Biochemist: The target is YhbY, a bacterial RNA-binding protein involved in ribosome assembly, and the binder is a 64-residue minibinder.

Target sequence: MDELEGFQRRHLRSLAHPLRPVVMIGKEGLTEAVLAKTDQELLAHELIKVRFGDWKEEKRALLAEMAEKLLAEVVGVVGHVGILFRQNREPKKRKIRVPARPRAQAGRAGGGGGAGS

Starting binder: MSREERERQLALAWIARMIASQAKILAKFGRRYAADGSEENRGEFIFNLNFFIRLVRLYRRVAQ

Co-folded model of the target and the binder:
């Protein structure tokens, strides 16, 4: 199953709306340099936009390959821009809160309260 | 070597670098969890263990 649920993806898309792309995919496609840049941007911001200049017909496949190689989640595609999310592996470096399951909190009331502290 | 094989070898090298980086992070949280078994430390260890497992699975899939 995907790590992100639909409501989480919608929340992240809302947060992504005012962002500008920080990675551009040119004619050379998904190079090691592009992967390294994308990894750095995910480490710094967790939620980023990627712009596809010359891959408009293949953008979904390239974005999926990027996400796979970076262990990131695809949040969405809007026009020629893909949205990626990867939560920082270190809690102190996390910047974006992913909402918990609102309808599933009943079975984990103690756990949910603990995340707040 | 064919272009496809060259691309595969590059992908494997990239994934290996991610595995090496993640191994350091996993070791850090493993030691933290071992020293303090709190639910928070356990959760962070498991998060990073799962990330590591996903990288290993990816490596094996590409290597096949």
């Amino acid at each position: 199953m995907d790590e992100l649920e639909g409501f989480q993806r919608r929340h992240l898309r809302s947060l992504a709306h005012p962002l500008r792309p920080v990675v551009m995919i040119g004619k050379e496609g998904l190079t090691e340099a592009v992967l390294a840049k994308t990894d750095q941007e995910l480490l710094a911001h967790e939620l980023i936009k990627v712009r596809f200049g010359d891959w408009k017909e293949e953008k979904r496949a390239l974005l999926a390959e990027m996400a796979e190689k970076l262990l990131a989640e695809v949040v969405g595609v809007v026009g020629h821009v893909g949205i990626l999310f990867r939560q920082n592996r270190e809690p102190k470096k996390r910047k974006i809160r992913v909402p918990a399951r609102p309808r599933a909190q009943a079975g984990r009331a103690g756990g949910g309260g603990g995340a707040g502290s | 070597m064919s272009r496809e094989e060259r691309e595969r070898q590059l992908a494997l090298a990239w994934i290996a670098r991610m595995i090496a980086s993640q191994a350091k992070i996993l070791a850090k949280f493993g030691r933290r969890y071992a020293a303090d078994g709190s639910e928070e430390n356990r959760g962070e260890f498991i998060f990073n263990l799962n990330f590591f497992i996903r990288l290993v699975r990816l490596y094996r899939r590409v290597a096949q």

Where do they meet?

Structural biologist: The binder's two helices cover a site that includes the target's helical residues E32, L35, A36 and E68 to L70, the adjoining L71, and a stretch from R86 to R94. All structures and binding effects here are model predictions, not experimental findings.

Biochemist: How does F51→I in the binder affect the predicted favourability of binding?

Structural biologist: It drops sharply. F51, on helix 2, lies against the target's L71, R86 and R89, whereas with isoleucine the binder cannot be placed reliably. A broad, flat ring probably fits among the leucine and arginines better than a small, branched side chain. The starting design remains our template, the best so far.

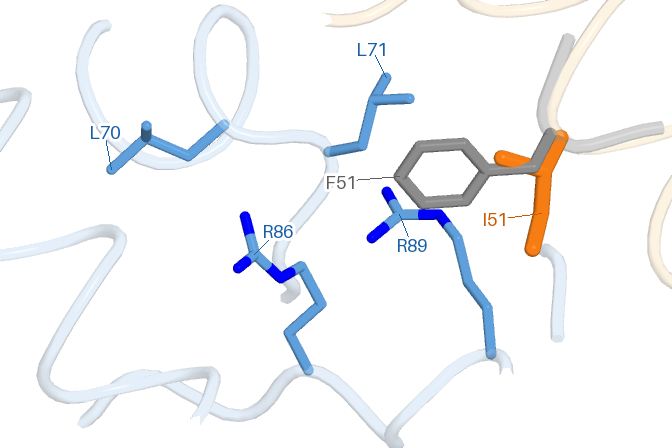
F51→I near target L70, L71, R86 and R89, with the old side chain gray, the new one orange and target residues blue. Here and below, any dashes link polar atoms that lie close in one sampled model; the text counts only contacts that most of the models share.

Biochemist: Should I expect N48→Q to leave binding intact, or change it?

Structural biologist: Expect a large change for the worse, so N48 stays. Both amides at this helix 2 position touch the target's R89 and hydrogen-bond to its backbone. The contacts don't explain the loss, though glutamine's extra length may be awkward here.

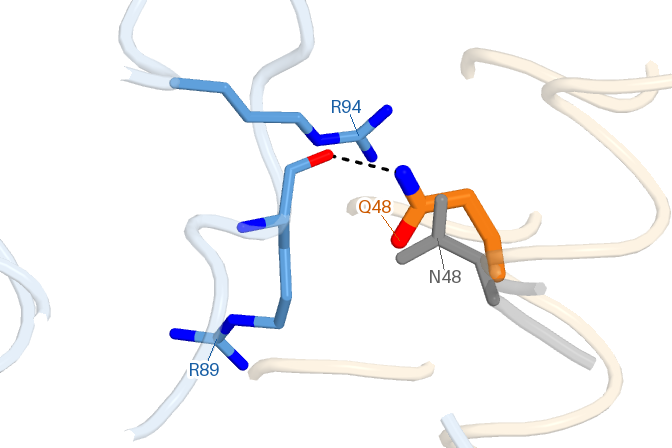
N48→Q with target R89 and R94.

Biochemist: Does W14→R make this a weaker binder?

Structural biologist: It is predicted to be stronger, in fact. On helix 1, tryptophan touches the target's L35, A36, D39 and L70 and hydrogen-bonds to the K69 backbone. Arginine keeps L35, A36 and that bond, and forms a salt bridge with E32, which the binder's R17 gives up. Binder E7 and L10 also engage E32, while Q22 loses its bond to the target's R89. Arginine plausibly suits a greasy patch edged by an acid. This becomes the template.

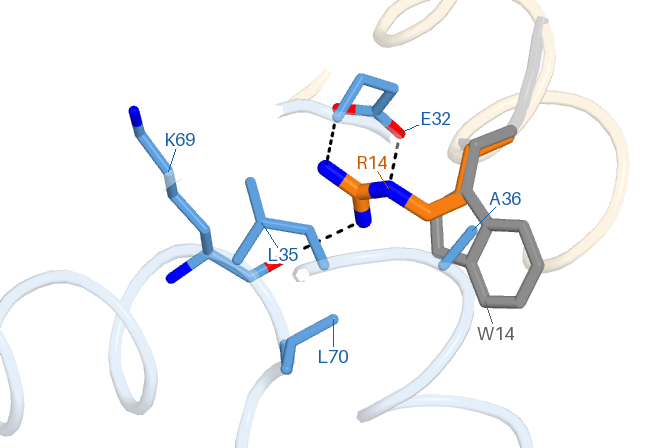
W14→R with target E32, L35, A36, K69 and L70, the old binder laid onto the new pose.

Biochemist: What is the impact of L58→H on binding strength?

Structural biologist: Computed strength decreases, and we keep leucine. Either residue on helix 2 rests against the target's K69, so no lost contact accounts for it. Perhaps a polar ring is a poorer partner for lysine's hydrocarbon stem.

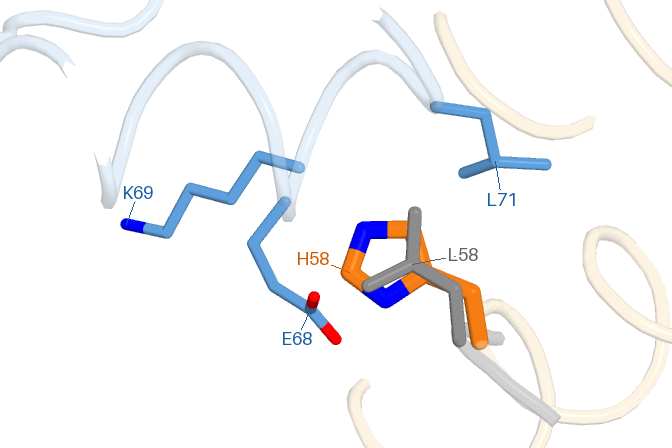
L58→H with target E68, K69 and L71.

Biochemist: Describe the change in predicted affinity from R14→N.

Structural biologist: It falls steeply. Arginine's contacts with the target's E32, L35, A36 and K69 vanish, as does the bond from binder E7 to the E32 backbone. Binder Q22 and N48 gain hydrogen bonds to the target's R89, but asparagine seems too short to do arginine's job.

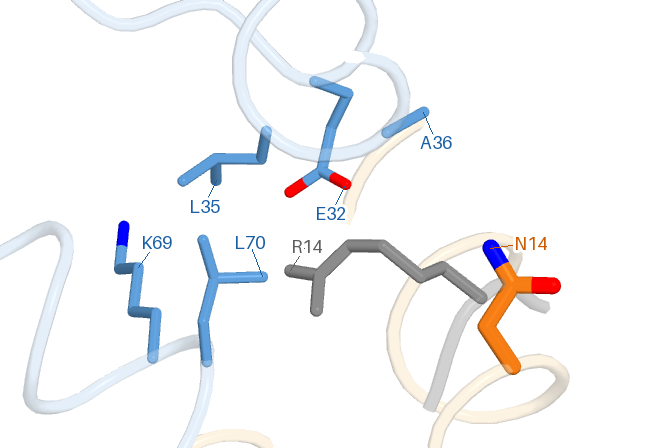
R14→N with target E32, L35, A36, K69 and L70.

Biochemist: Does R14→K hurt binding?

Structural biologist: Yes, badly, in the prediction. Lysine makes no lasting contact, the binder shifts, and its E7 and L10 leave the target's E32. Positive charge alone is apparently insufficient; arginine's reach and flat, hydrogen-bonding tip may both matter. R14 stays.

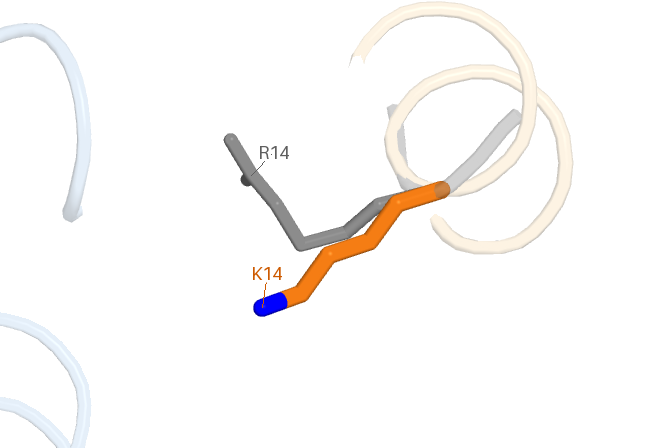
R14→K, with the old binder laid onto the new pose and no target residue close enough to draw.

Biochemist: How is the favourability of binding affected by I25→A?

Structural biologist: It goes down in the model. From helix 1, isoleucine leans on the target's R89 and E90, and alanine holds neither. Even charged residues offer nonpolar stems, which a methyl group is probably too small to cover. We keep I25.

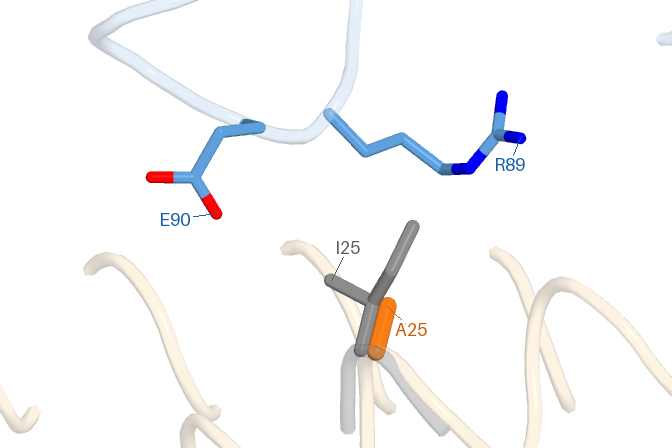
I25→A with target R89 and E90.

Biochemist: Would R54→K leave binding intact?

Structural biologist: It should leave it about intact, by the prediction. In the template, this helix 2 arginine lies along the target's L71, and lysine does likewise, suggesting that either long stem serves. With nothing gained, R54 stays.

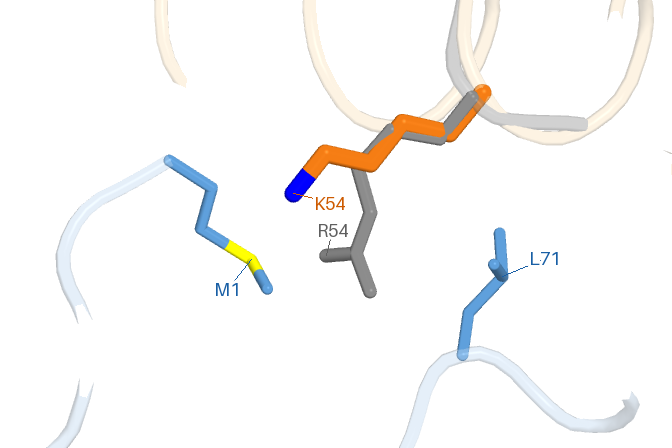
R54→K with target M1 and L71.

Biochemist: I wonder whether A11→F weakens the binder.

Structural biologist: No, modelled binding is stronger. Alanine on helix 1 touches only the target's E32, while phenylalanine also reaches L35 and K69, probably burying surface that was left open. Binder R14 loses its bond to the K69 backbone, but Q22 and N48 gain bonds to the target's R89. F11 joins the template.

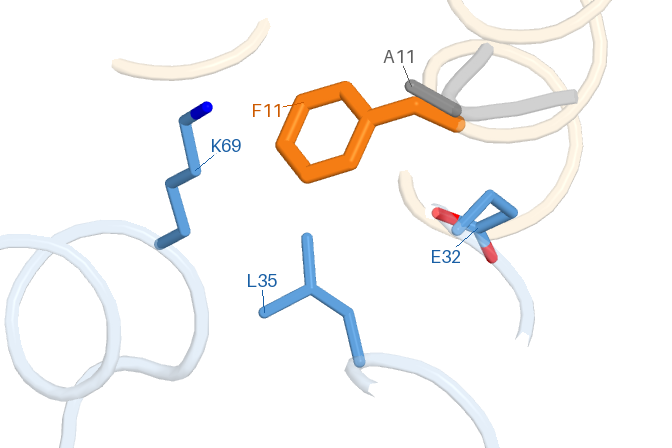
A11→F with target E32, L35 and K69.

Biochemist: What does Q22→E do to binding strength?

Structural biologist: Predicted strength is essentially unaffected. A hydrogen bond from helix 1 to the target's R89 becomes a salt bridge. The cost of pulling charges out of water may offset their attraction. The template keeps glutamine.

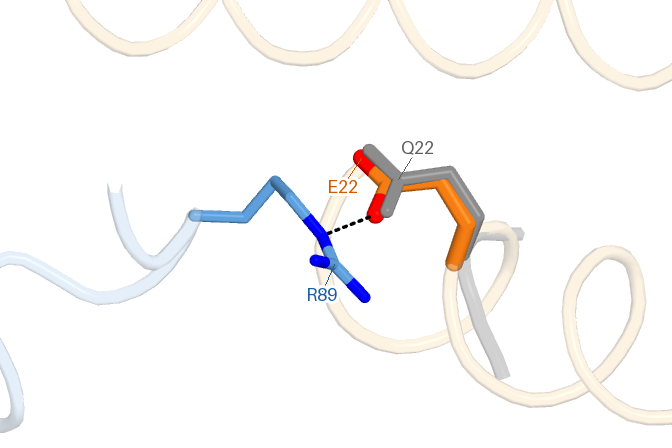
Q22→E with target R89.

Biochemist: How does predicted affinity change with Q22→E + F29→H + N48→T?

Structural biologist: It rises, and all three replacements enter the template. E22 again pairs with the target's R89. On helix 1, F29 touches the target's E90 and P91; histidine keeps P91 and adds a hydrogen bond to the R89 backbone. T48 gives up asparagine's bond to that backbone but still touches R89, and binder F47 gains the target's Q87. Since Q22→E alone is neutral, the other replacements probably matter, but their shares can't be separated.

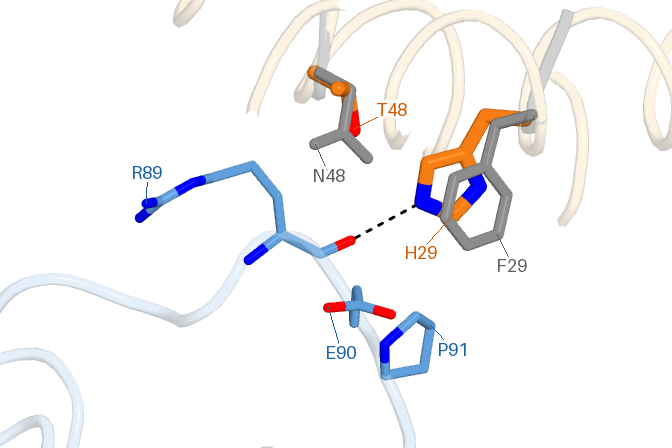
F29→H + N48→T with target R89, E90 and P91.

Biochemist: Does T48→Q hurt binding?

Structural biologist: Yes, it is predicted to, so T48 stays. Glutamine adds a hydrogen bond to the target's R89 backbone, but binder H29 loses its own, F47 leaves the target's Q87, and F51 leaves R86. Glutamine has now lost to both asparagine and threonine, suggesting that this spot suits a short side chain.

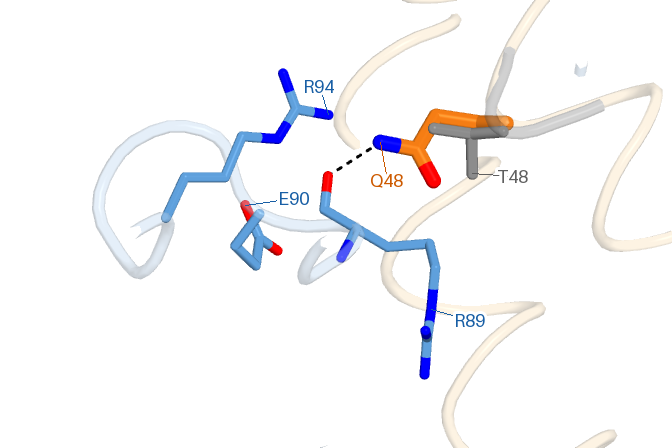
T48→Q with target R89, E90 and R94.

Biochemist: What happens to the favourability of binding with M18→K + F51→E + R54→L?

Structural biologist: The computed value plunges, and no dependable binding arrangement emerges. In the template, M18 on helix 1 only grazes the target's D39 and R86, F51 meets L71, R86 and R89, and R54 meets L71. Losing the ring is a natural suspect, given F51→I, but this candidate doesn't isolate it. None is kept.

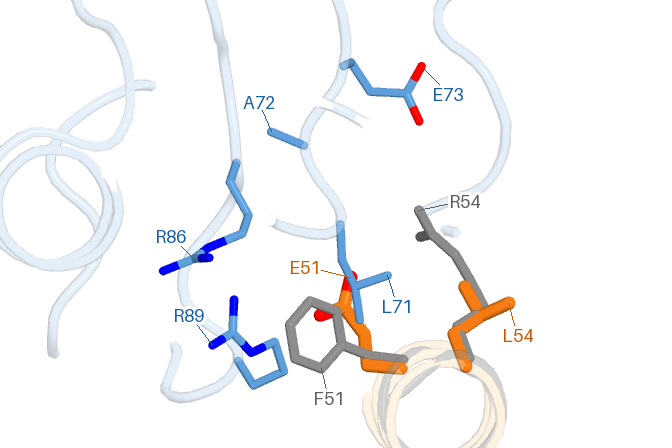
F51→E + R54→L with target L71, A72, E73, R86 and R89, the variant laid onto the earlier design's pose.

Biochemist: Should I expect R61→E to change binding?

Structural biologist: Expect it to stay about the same. R61, near the end of helix 2, forms a salt bridge with the target's E68, while glutamate finds no steady partner. This peripheral pair presumably contributes little. The template is unchanged.

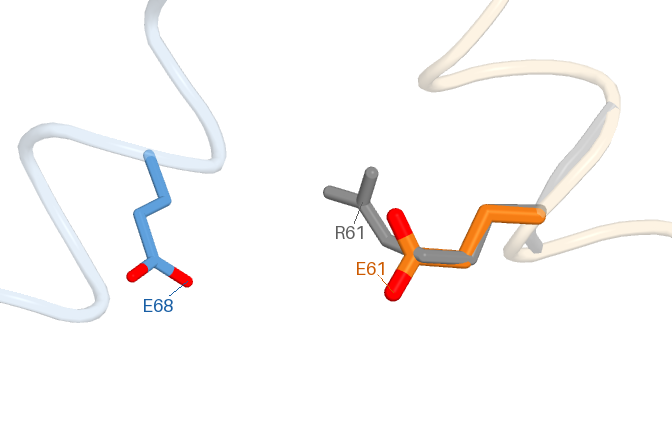
R61→E with target E68.

Biochemist: Is the binder weaker with E7→D + E22→N + E44→T?

Structural biologist: Yes, weaker in the prediction, so none carries forward. D7, on helix 1, keeps the bond to the target's E32 backbone. N22 reduces the R89 salt bridge to a hydrogen bond, and T44, on helix 2, keeps the target's P91 but loses the salt bridge to R94. Binder H29 also trades its R89 and P91 contacts for a bond to E90. The lost charge pairing could matter, but no single replacement can be blamed.

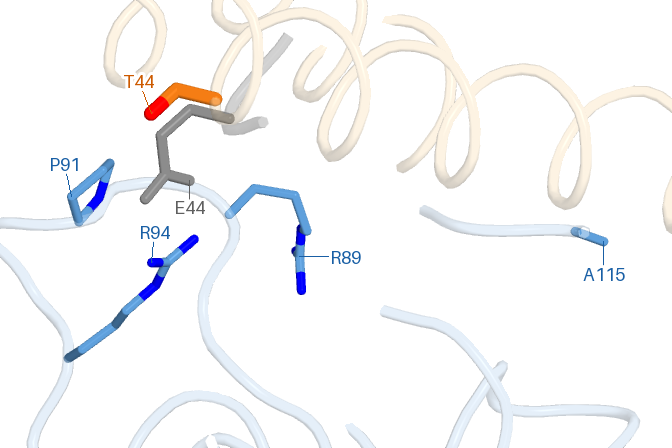
E44→T with target R89, P91, R94 and A115.

Biochemist: Tell me the impact of R14→I on binding strength.

Structural biologist: Modelled strength decreases. Isoleucine touches the target's E32 and A36 but loses L35 and the salt bridge, and binder F11 slips off E32. Nonpolar contact alone seems not to replace what arginine offers, so R14 stays.

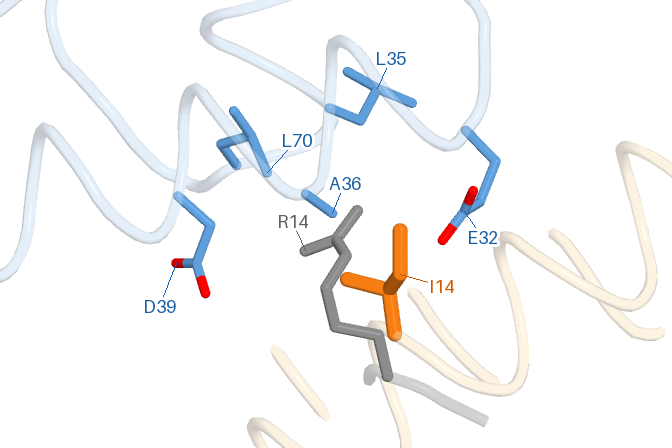
R14→I with target E32, L35, A36, D39 and L70.

Biochemist: Which candidate is best overall?

Structural biologist: The one carrying A11→F + W14→R + Q22→E + F29→H + N48→T. It is predicted to bind far better than the starting design, with a confidently modelled interface.

Final binder: MSREERERQLFLARIARMIASEAKILAKHGRRYAADGSEENRGEFIFTLNFFIRLVRLYRRVAQ

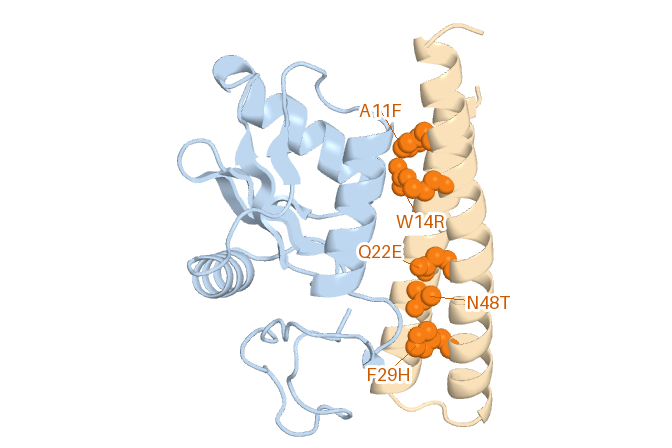
The whole final complex, with the target pale blue, the binder pale orange and side chains that differ from the start as orange spheres.

Biochemist: So what does this target want from a binder?

Structural biologist: At the target's E32, L35 and A36, the predictions favor arginine at binder position 14, combining a salt bridge with nonpolar contact, and a bulky phenylalanine at 11 that extends to K69. Around the target's L71, R86 and R89, they favor the aromatic F51, with leucine at 58 against K69. Along the target's R89 to P91, they favor nonpolar bulk at 25 and a short side chain at 48. H29 and T48 are supported as part of a set with E22, and the salt bridge from binder E44 to target R94 may also help.

Position 54 tolerates lysine, 22 takes glutamine or glutamate, and 61 even accepts a charge reversal. The predictions argue against asparagine, lysine or isoleucine at 14, alanine at 25, glutamine at 48, histidine at 58, and giving up the ring at 51.